# Mutational analysis of a minibinder against a HIT family protein

A histidine marks this site: the central member of the triad that gives the HIT family its name. It lies on a strand of the target, a HIT family protein from Stecheria intestinalis, near a second histidine, an aspartate and several hydrophobic side chains. The effects discussed here come from a model that predicts structures, and real binding may differ.

Target sequence: MCVFCDIIDHKIPSKVVYEDENVLAILDISQLTYGHTIVMPKKHVRNFVEADEETIEQVMHVVHMLAGQIMKNTGAGGVNVITNCGAAAGQSVDHLHFHIIPRYGKDDGFGFRETPTKQDLDEVLAKVTAK

Starting minibinder, 89 residues: GEKVTKEEKEYFEEQLELQAENAKELLKEFAKKKGKSEEKLEKAYKKAYKEVKKYFYKNDLKKYLKNKPILAEKMAYMALGAMVKFLNQ

Backbone model:
Amino acid sequence: MCVFCDIIDHKIPSKVVYEDENVLAILDISQLTYGHTIVMPKKHVRNFVEADEETIEQVMHVVHMLAGQIMKNTGAGGVNVITNCGAAAGQSVDHLHFHIIPRYGKDDGFGFRETPTKQDLDEVLAKVTAK
Amino acid sequence: GEKVTKEEKEYFEEQLELQAENAKELLKEFAKKKGKSEEKLEKAYKKAYKEVKKYFYKNDLKKYLKNKPILAEKMAYMALGAMVKFLNQ
Repeated sequence: MCVFCDIIDHKIPSKVVYEDENVLAILDISQLTYGHTIVMPKKHVRNFVEADEETIEQVMHVVHMLAGQIMKNTGAGGVNVITNCGAAAGQSVDHLHFHIIPRYGKDDGFGFRETPTKQDLDEVLAKVTAK
Repeated sequence: GEKVTKEEKEYFEEQLELQAENAKELLKEFAKKKGKSEEKLEKAYKKAYKEVKKYFYKNDLKKYLKNKPILAEKMAYMALGAMVKFLNQ
């Protein structure tokens, strides 16, 4: 059971920002910042890592267009474009979606927590590039 | 951690109320189109709030408190889905 599929099927209402045959963009009800929007394929795929290339291309075309439009129309100084893949990254809905989070400065209430690590970059490179 | 502080409980419940209120506001037009009274929507809100609160207390609320944007997203869409479910009963 997927809440985004139910939204796509009109079983649950939403505030539609953009819609075509393959893609739906809606206002995120949490509004982490003013204008917070999510963009998703209508096809159910779990996340960015698992999605086929065609689905990603269709969704990213809309993300690209809307990020510019939203930034202009809200007066935001920037946007974050984020998609979460897997529980460790905080994926909370198992339907691919991209967040467009408009940014208005340090007082807009959104941010990331970082704890940098020490790593051997040659070892990391070998691991990341292993076949 | 396993210990949720009093302050963390207050934060969680205030945020859940905020997210559930956002979901209720979104549903006002939907409920009206379905012929559901404001009282029916309010009852659905109260049931959804209780259901989502129970879920988080049973499912490692401390984990979600470490990542407040994820907590907000999950609360919001769980409340929305539950509220529609109860509204349709």

Initially, the binder's helix 1 lies along target P13, S14, K15, I29 and S30. Its helix 4 meets target V3, F4, I12 and I29 and hydrogen-bonds to D28, S92 and H97. Each round mutates the binder and is judged against the current lead, the best design up to that point.

## Round 1: F30Y, A76L and L80M

Together, F30Y, A76L and L80M give a large predicted loss. In the starting binder, F30 rests on target P13, A76 on target I29 and S30, and L80 on target I12 and I29. The mutant cannot be placed on the target with confidence, so its contacts offer no way to apportion the loss. The starting design remains the lead.

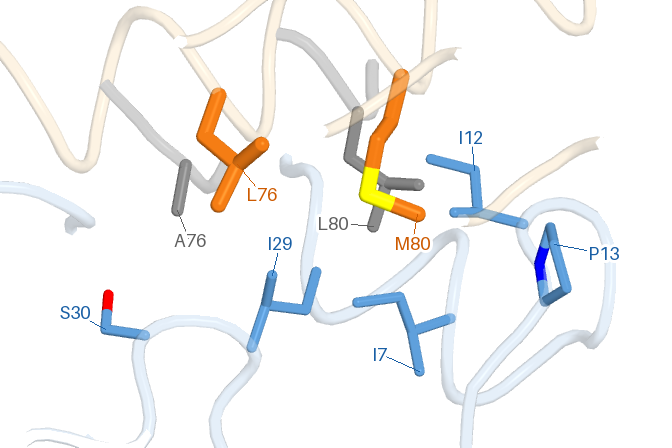
L80M and A76L near target I12, P13, I29 and S30, with old side chains in gray, new ones in orange and target residues in blue. Throughout, dashed lines are the polar contacts of just the one model drawn; the text goes by what most predictions agree on, which may be fewer bonds.

## Round 2: A72S

A72S, in helix 4, is predicted to strengthen binding and is carried forward. Alanine and serine both merely graze target S30 and L32, so local contacts do not explain the gain. Nearby, binder I70 moves from target G90 to L32 and H99, while binder P69 leaves target F110. The serine may act indirectly by reseating this loop.

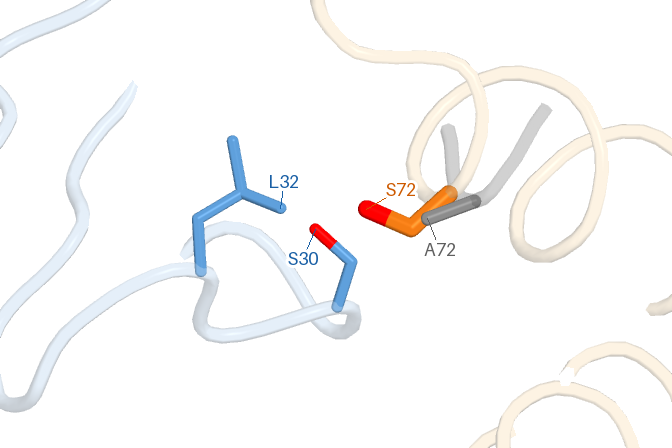
A72S beside target S30 and L32.

## Round 3: K63Y, E73H and G81P

The combination of K63Y, E73H and G81P is expected to enhance affinity, and all three enter the current lead. Binder E73 hydrogen-bonds to target S92, H97 and H99, but holds its negative charge close to target D28. Histidine removes that repulsion, bonds to D28 and H97, and lies against H99.

Binder P81 also presses on target V3, which glycine only brushes, and Y63 in helix 3 makes faint contact with target A87. Charge relief is an attractive explanation, although no mutation is isolated.

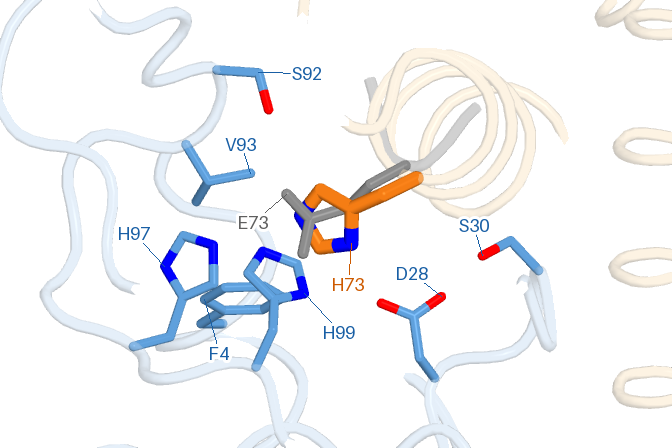
E73H among target D28, S92, H97 and H99.

## Round 4: K66Q, P69Y and H73Y

K66Q, P69Y and H73Y are jointly predicted to be deleterious and are dropped. Binder Y69 reaches target L32, F110 and F112 and hydrogen-bonds to N84, where proline has no stable contact. However, Y73 keeps the bond to target H97 while losing that to D28, and Q66 trades a backbone hydrogen bond to target R113 for simple contact. These lost bonds may outweigh the added aromatic packing.

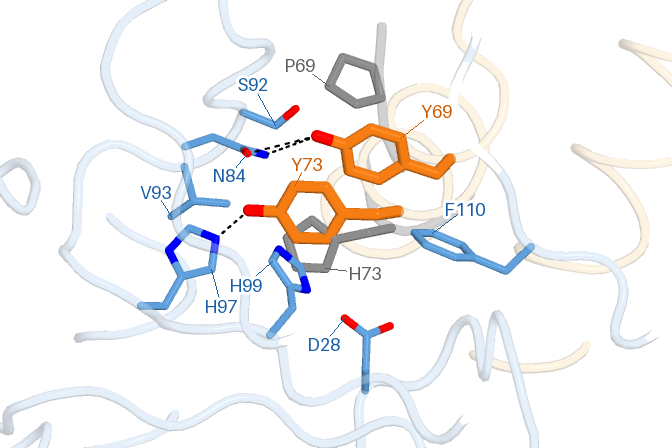
H73Y and P69Y with target D28, N84, H97, H99 and F110.

## Round 5: L80M

Alone, L80M is predicted to weaken binding, so leucine stays. Both side chains cover target I12 and I29 from helix 4, and the only contact lost is between binder L26 and target S14. The contacts say little about the cause, though branched leucine may fit between the isoleucines better than flexible methionine.

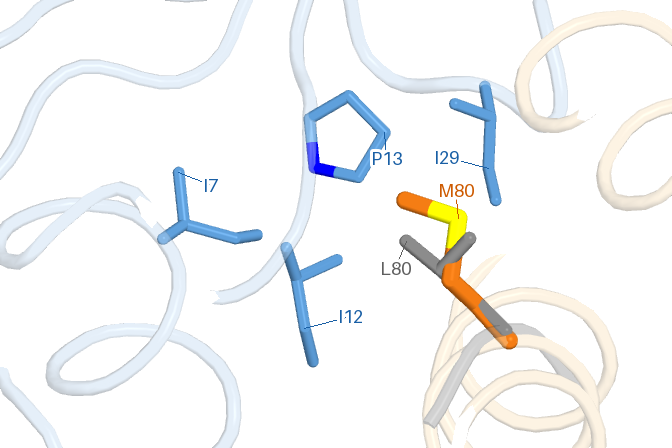
L80M between target I12 and I29.

## Round 6: L26M

L26M is predicted to be neutral and is not adopted. From helix 1, methionine retains leucine's contacts with target P13, S14 and K15 and extends to I29. This stretch of target loop apparently accepts either hydrophobic shape without rewarding the extra reach.

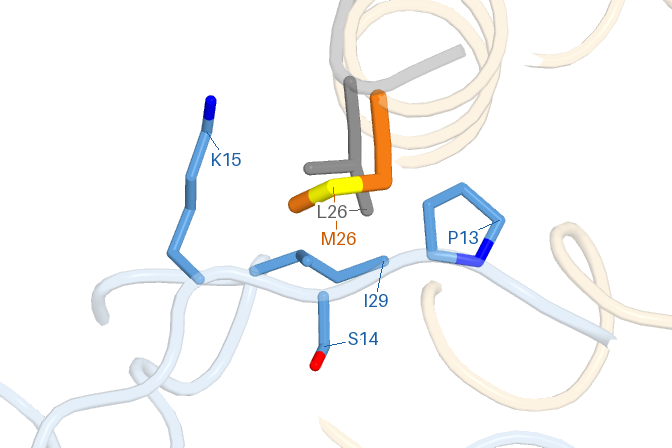
L26M alongside target P13, S14, K15 and I29.

## Round 7: K54Y

With K54Y, expected affinity is essentially unchanged. Neither residue at this helix 2 position holds a contact with the target, which probably explains why exchanging a charge for a ring matters so little. The current lead keeps lysine.

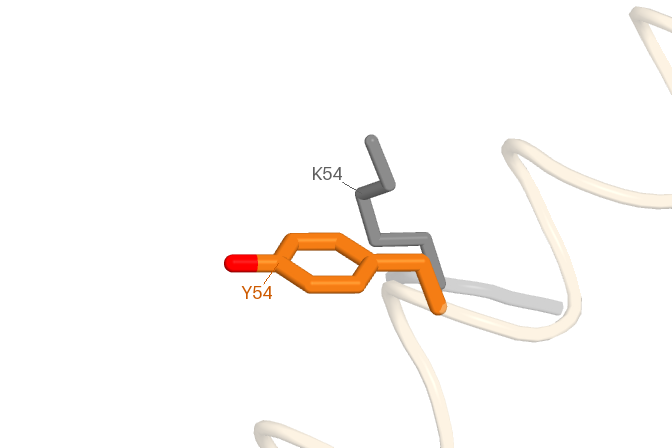
K54Y, with no target residue close enough to draw.

## Round 8: I70F

I70F brings a predicted gain and joins the current lead. From the loop before helix 4, isoleucine reaches only target I82 and H99. Phenylalanine keeps both and adds L32, N84, I101, F110 and F112. Its broad, nonpolar ring appears to fill a largely hydrophobic pocket that the smaller side chain leaves partly empty.

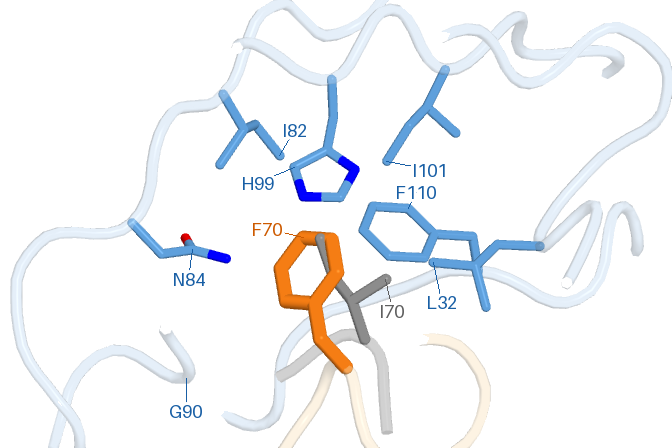
I70F among target L32, I82, N84, H99, I101 and F110.

## Round 9: F30Y

By itself, F30Y is predicted to be harmless but no improvement, and phenylalanine is retained. Either ring lies on target P13, a common pairing of aromatic and proline rings, and the added hydroxyl finds no hydrogen-bond partner on the target. This makes F30Y an unlikely main cause of the round 1 loss.

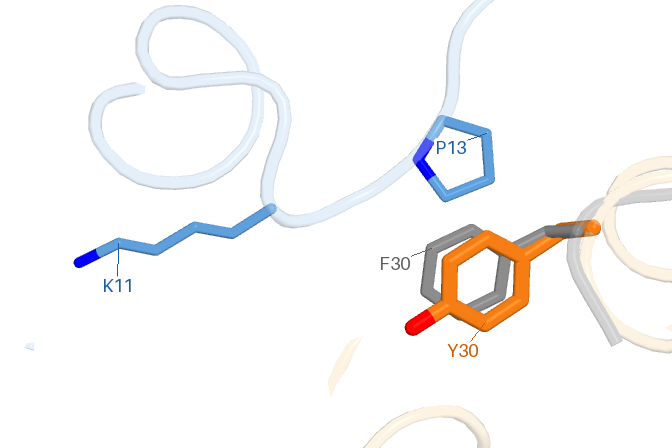
F30Y next to target K11 and P13.

## Round 10: Q19E, K74R and A76L

Q19E, K74R and A76L together are expected to reduce affinity sharply and are discarded. Binder E19 turns a contact with target S30 into a hydrogen bond, and R74 adds a bond to the backbone of target Q91 while staying against S92.

Yet L76 loses alanine's contact with target S30, and binder N22 and Y77 both lose their hydrogen bonds to the target's I29 backbone. The bulkier leucine may wedge the surfaces apart. That would also fit round 1, but A76L is isolated in neither case.

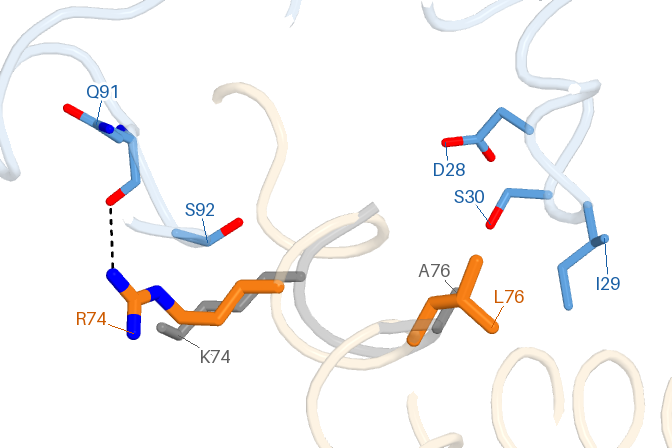
A76L and K74R near target I29, S30, Q91 and S92.

## Round 11: Y77K

A predicted loss follows from Y77K, and tyrosine is kept. In helix 4, Y77 spreads across target V3, F4, D28, I29 and I38 and hydrogen-bonds to the I29 backbone. Lysine touches only V3 and V93 and forms no salt bridge with D28. A slender, charged chain seems a poor substitute for a ring that combines packing with a polar anchor.

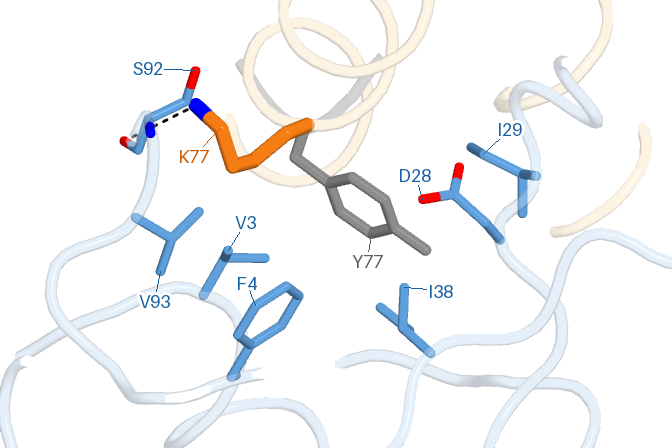
Y77K with target V3, F4, D28, I29, I38 and V93.

## Round 12: L80R

L80R is predicted to be strongly harmful and is rejected. Arginine still meets target I12 and I29 and adds a hydrogen bond to the P13 backbone, but binder Y77 loses both its packing and its hydrogen bond to target I29. The new bond probably cannot repay the cost of placing a long, charged side chain in this hydrophobic patch.

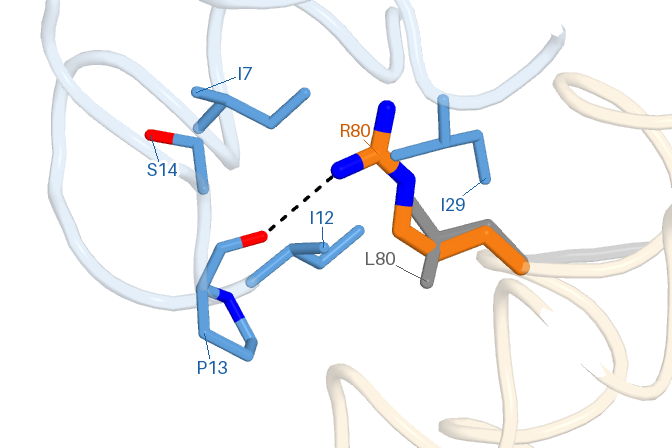
L80R near target I12, P13 and I29.

## Round 13: E51Y

E51Y leaves predicted binding about where it is, and the current lead stands. Like position 54, this helix 2 position makes no lasting contact with the target before or after mutation, so the new ring has nothing there to engage.

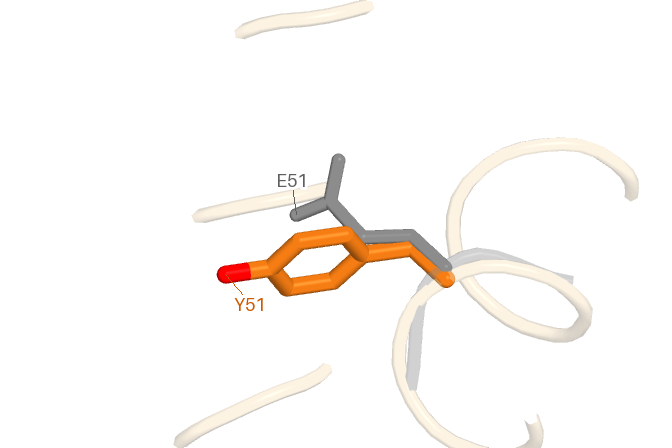
E51Y, with no target residue within drawing range.

## Round 14: F70Y, H73E and A76P

Combining F70Y, H73E and A76P produces a large predicted loss, and none is kept. Binder Y70 leaves the phenylalanine's pocket and touches only target G90. Binder E73 bonds to target H97 and the S92 backbone but gives up D28, while P76 retains target I29 and loses S30. The vacated pocket, the returning negative charge and a proline that may strain helix 4 are all plausible contributors.

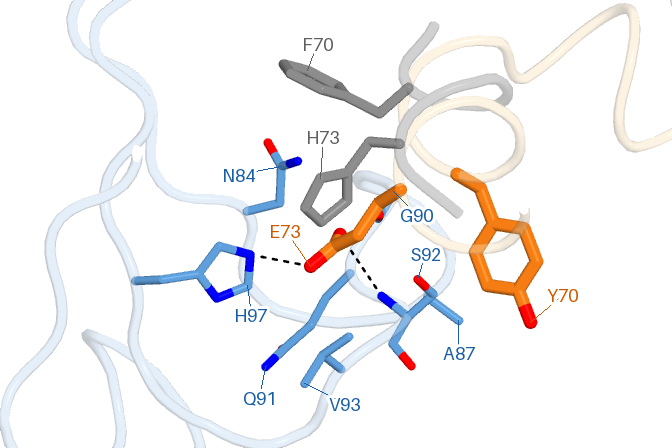
H73E and F70Y near target N84, G90, S92 and H97.

## Round 15: L80K

L80K is predicted to weaken binding severely, leaving the current lead in place. Like arginine, lysine keeps leucine's contacts with target I12 and I29 and bonds to the P13 backbone. This time binder N22 loses its hydrogen bond to the target's I29 backbone. Methionine, arginine and lysine all have longer reach than leucine and all fare worse, suggesting that shape matters here and charge adds a further penalty.

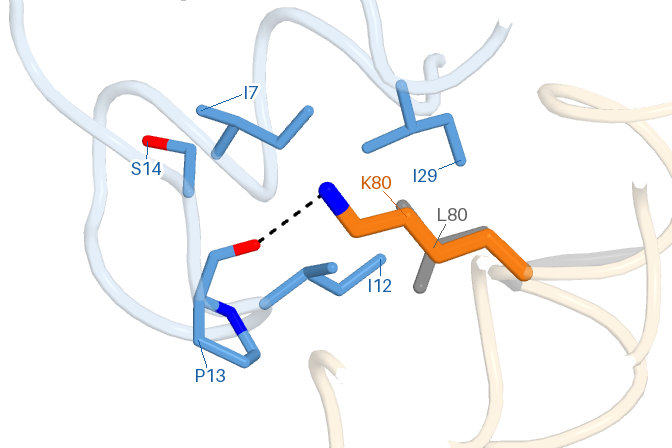
L80K beside target I12, P13 and I29.

## Round 16: A23M, F70L and S72Y

The set A23M, F70L and S72Y is expected to reduce affinity and is not carried forward. Binder M23 and Y72 turn glancing contacts into firm ones, with target I29 and L32 respectively. However, L70 lies against target G90 and S92, outside the pocket, and binder H73 loses its bond to target D28. The peripheral gains seem insufficient to offset these losses, though the mutations cannot be separated.

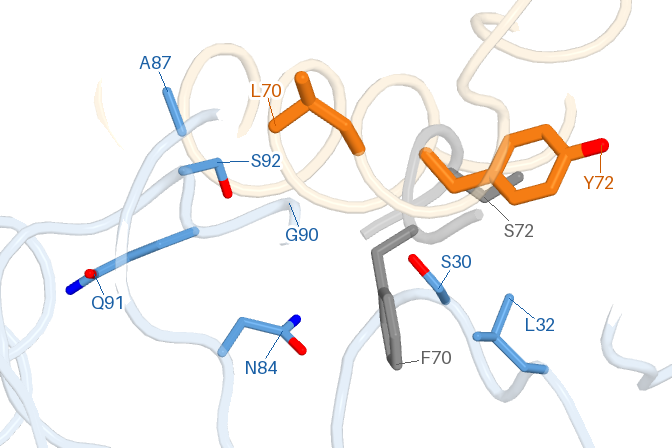
F70L and S72Y with target S30, L32, G90 and S92.

## Round 17: L26R, F30L and F70Y

L26R, F30L and F70Y are collectively predicted to be highly deleterious, and the current lead is unchanged. Binder R26 gives up target K15, reaches P13 and I29, and bonds to the backbone of target L27, while L30 keeps the contact with P13. Binder Y70 retains target L32, N84, F110 and F112 but loses I82, H99 and I101. Its hydroxyl may hinder deep entry into the pocket, consistent with round 14, although F70Y is never tested alone.

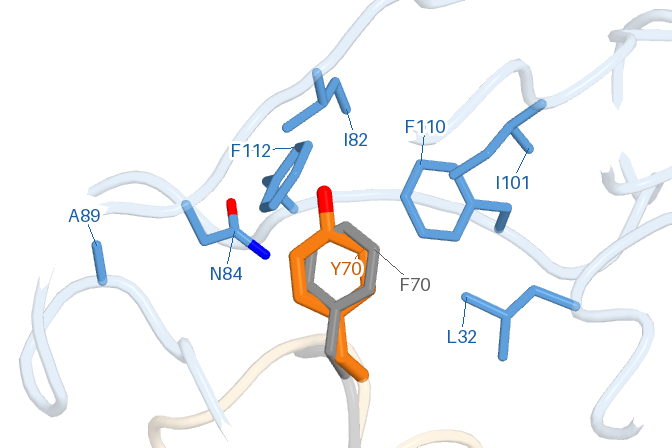
F70Y with target L32, I82, N84, I101, F110 and F112.

## The resulting design

The best design is the lead from round 8, carrying K63Y, I70F, A72S, E73H and G81P. It is predicted to bind far more strongly than the starting design, with a confidently modelled interface.

Final sequence: GEKVTKEEKEYFEEQLELQAENAKELLKEFAKKKGKSEEKLEKAYKKAYKEVKKYFYKNDLKYYLKNKPFLSHKMAYMALPAMVKFLNQ

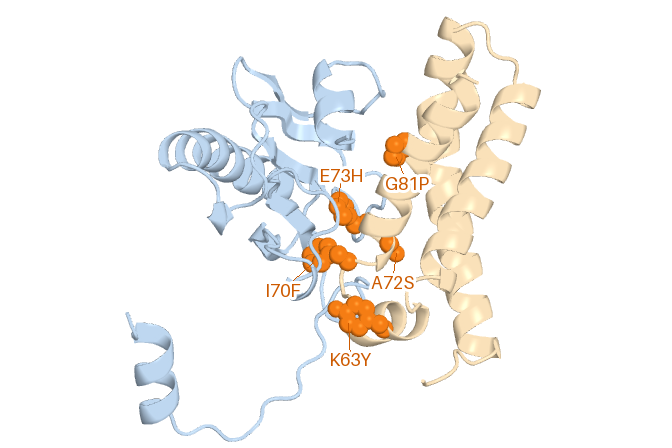
The final complex, with the target in pale blue, the binder in pale orange and side chains that differ from the start as orange spheres.

## What the target asks of a binder

The predictions favor three well-matched binder side chains: phenylalanine at 70 in the pocket lined by target L32, I82, I101, F110 and F112; tyrosine at 77 across target V3, F4 and I29; and leucine at 80 against target I12 and I29. Each is supported by single mutations, as is serine over alanine at 72, for less evident reasons.

Combined mutations more tentatively favor histidine at 73, bridging target D28 and H97, and a small alanine at 76. In helix 1, leucine or methionine suits position 26 and phenylalanine or tyrosine suits 30, while 51 and 54 in helix 2 appear indifferent.

The models argue against lysine at 77, long or charged side chains at 80 and, less certainly, an acid facing target D28 or tyrosine or leucine at 70. Added hydrogen bonds bring no predicted benefit when they come at the expense of those from binder N22 and Y77 to the target's I29 backbone.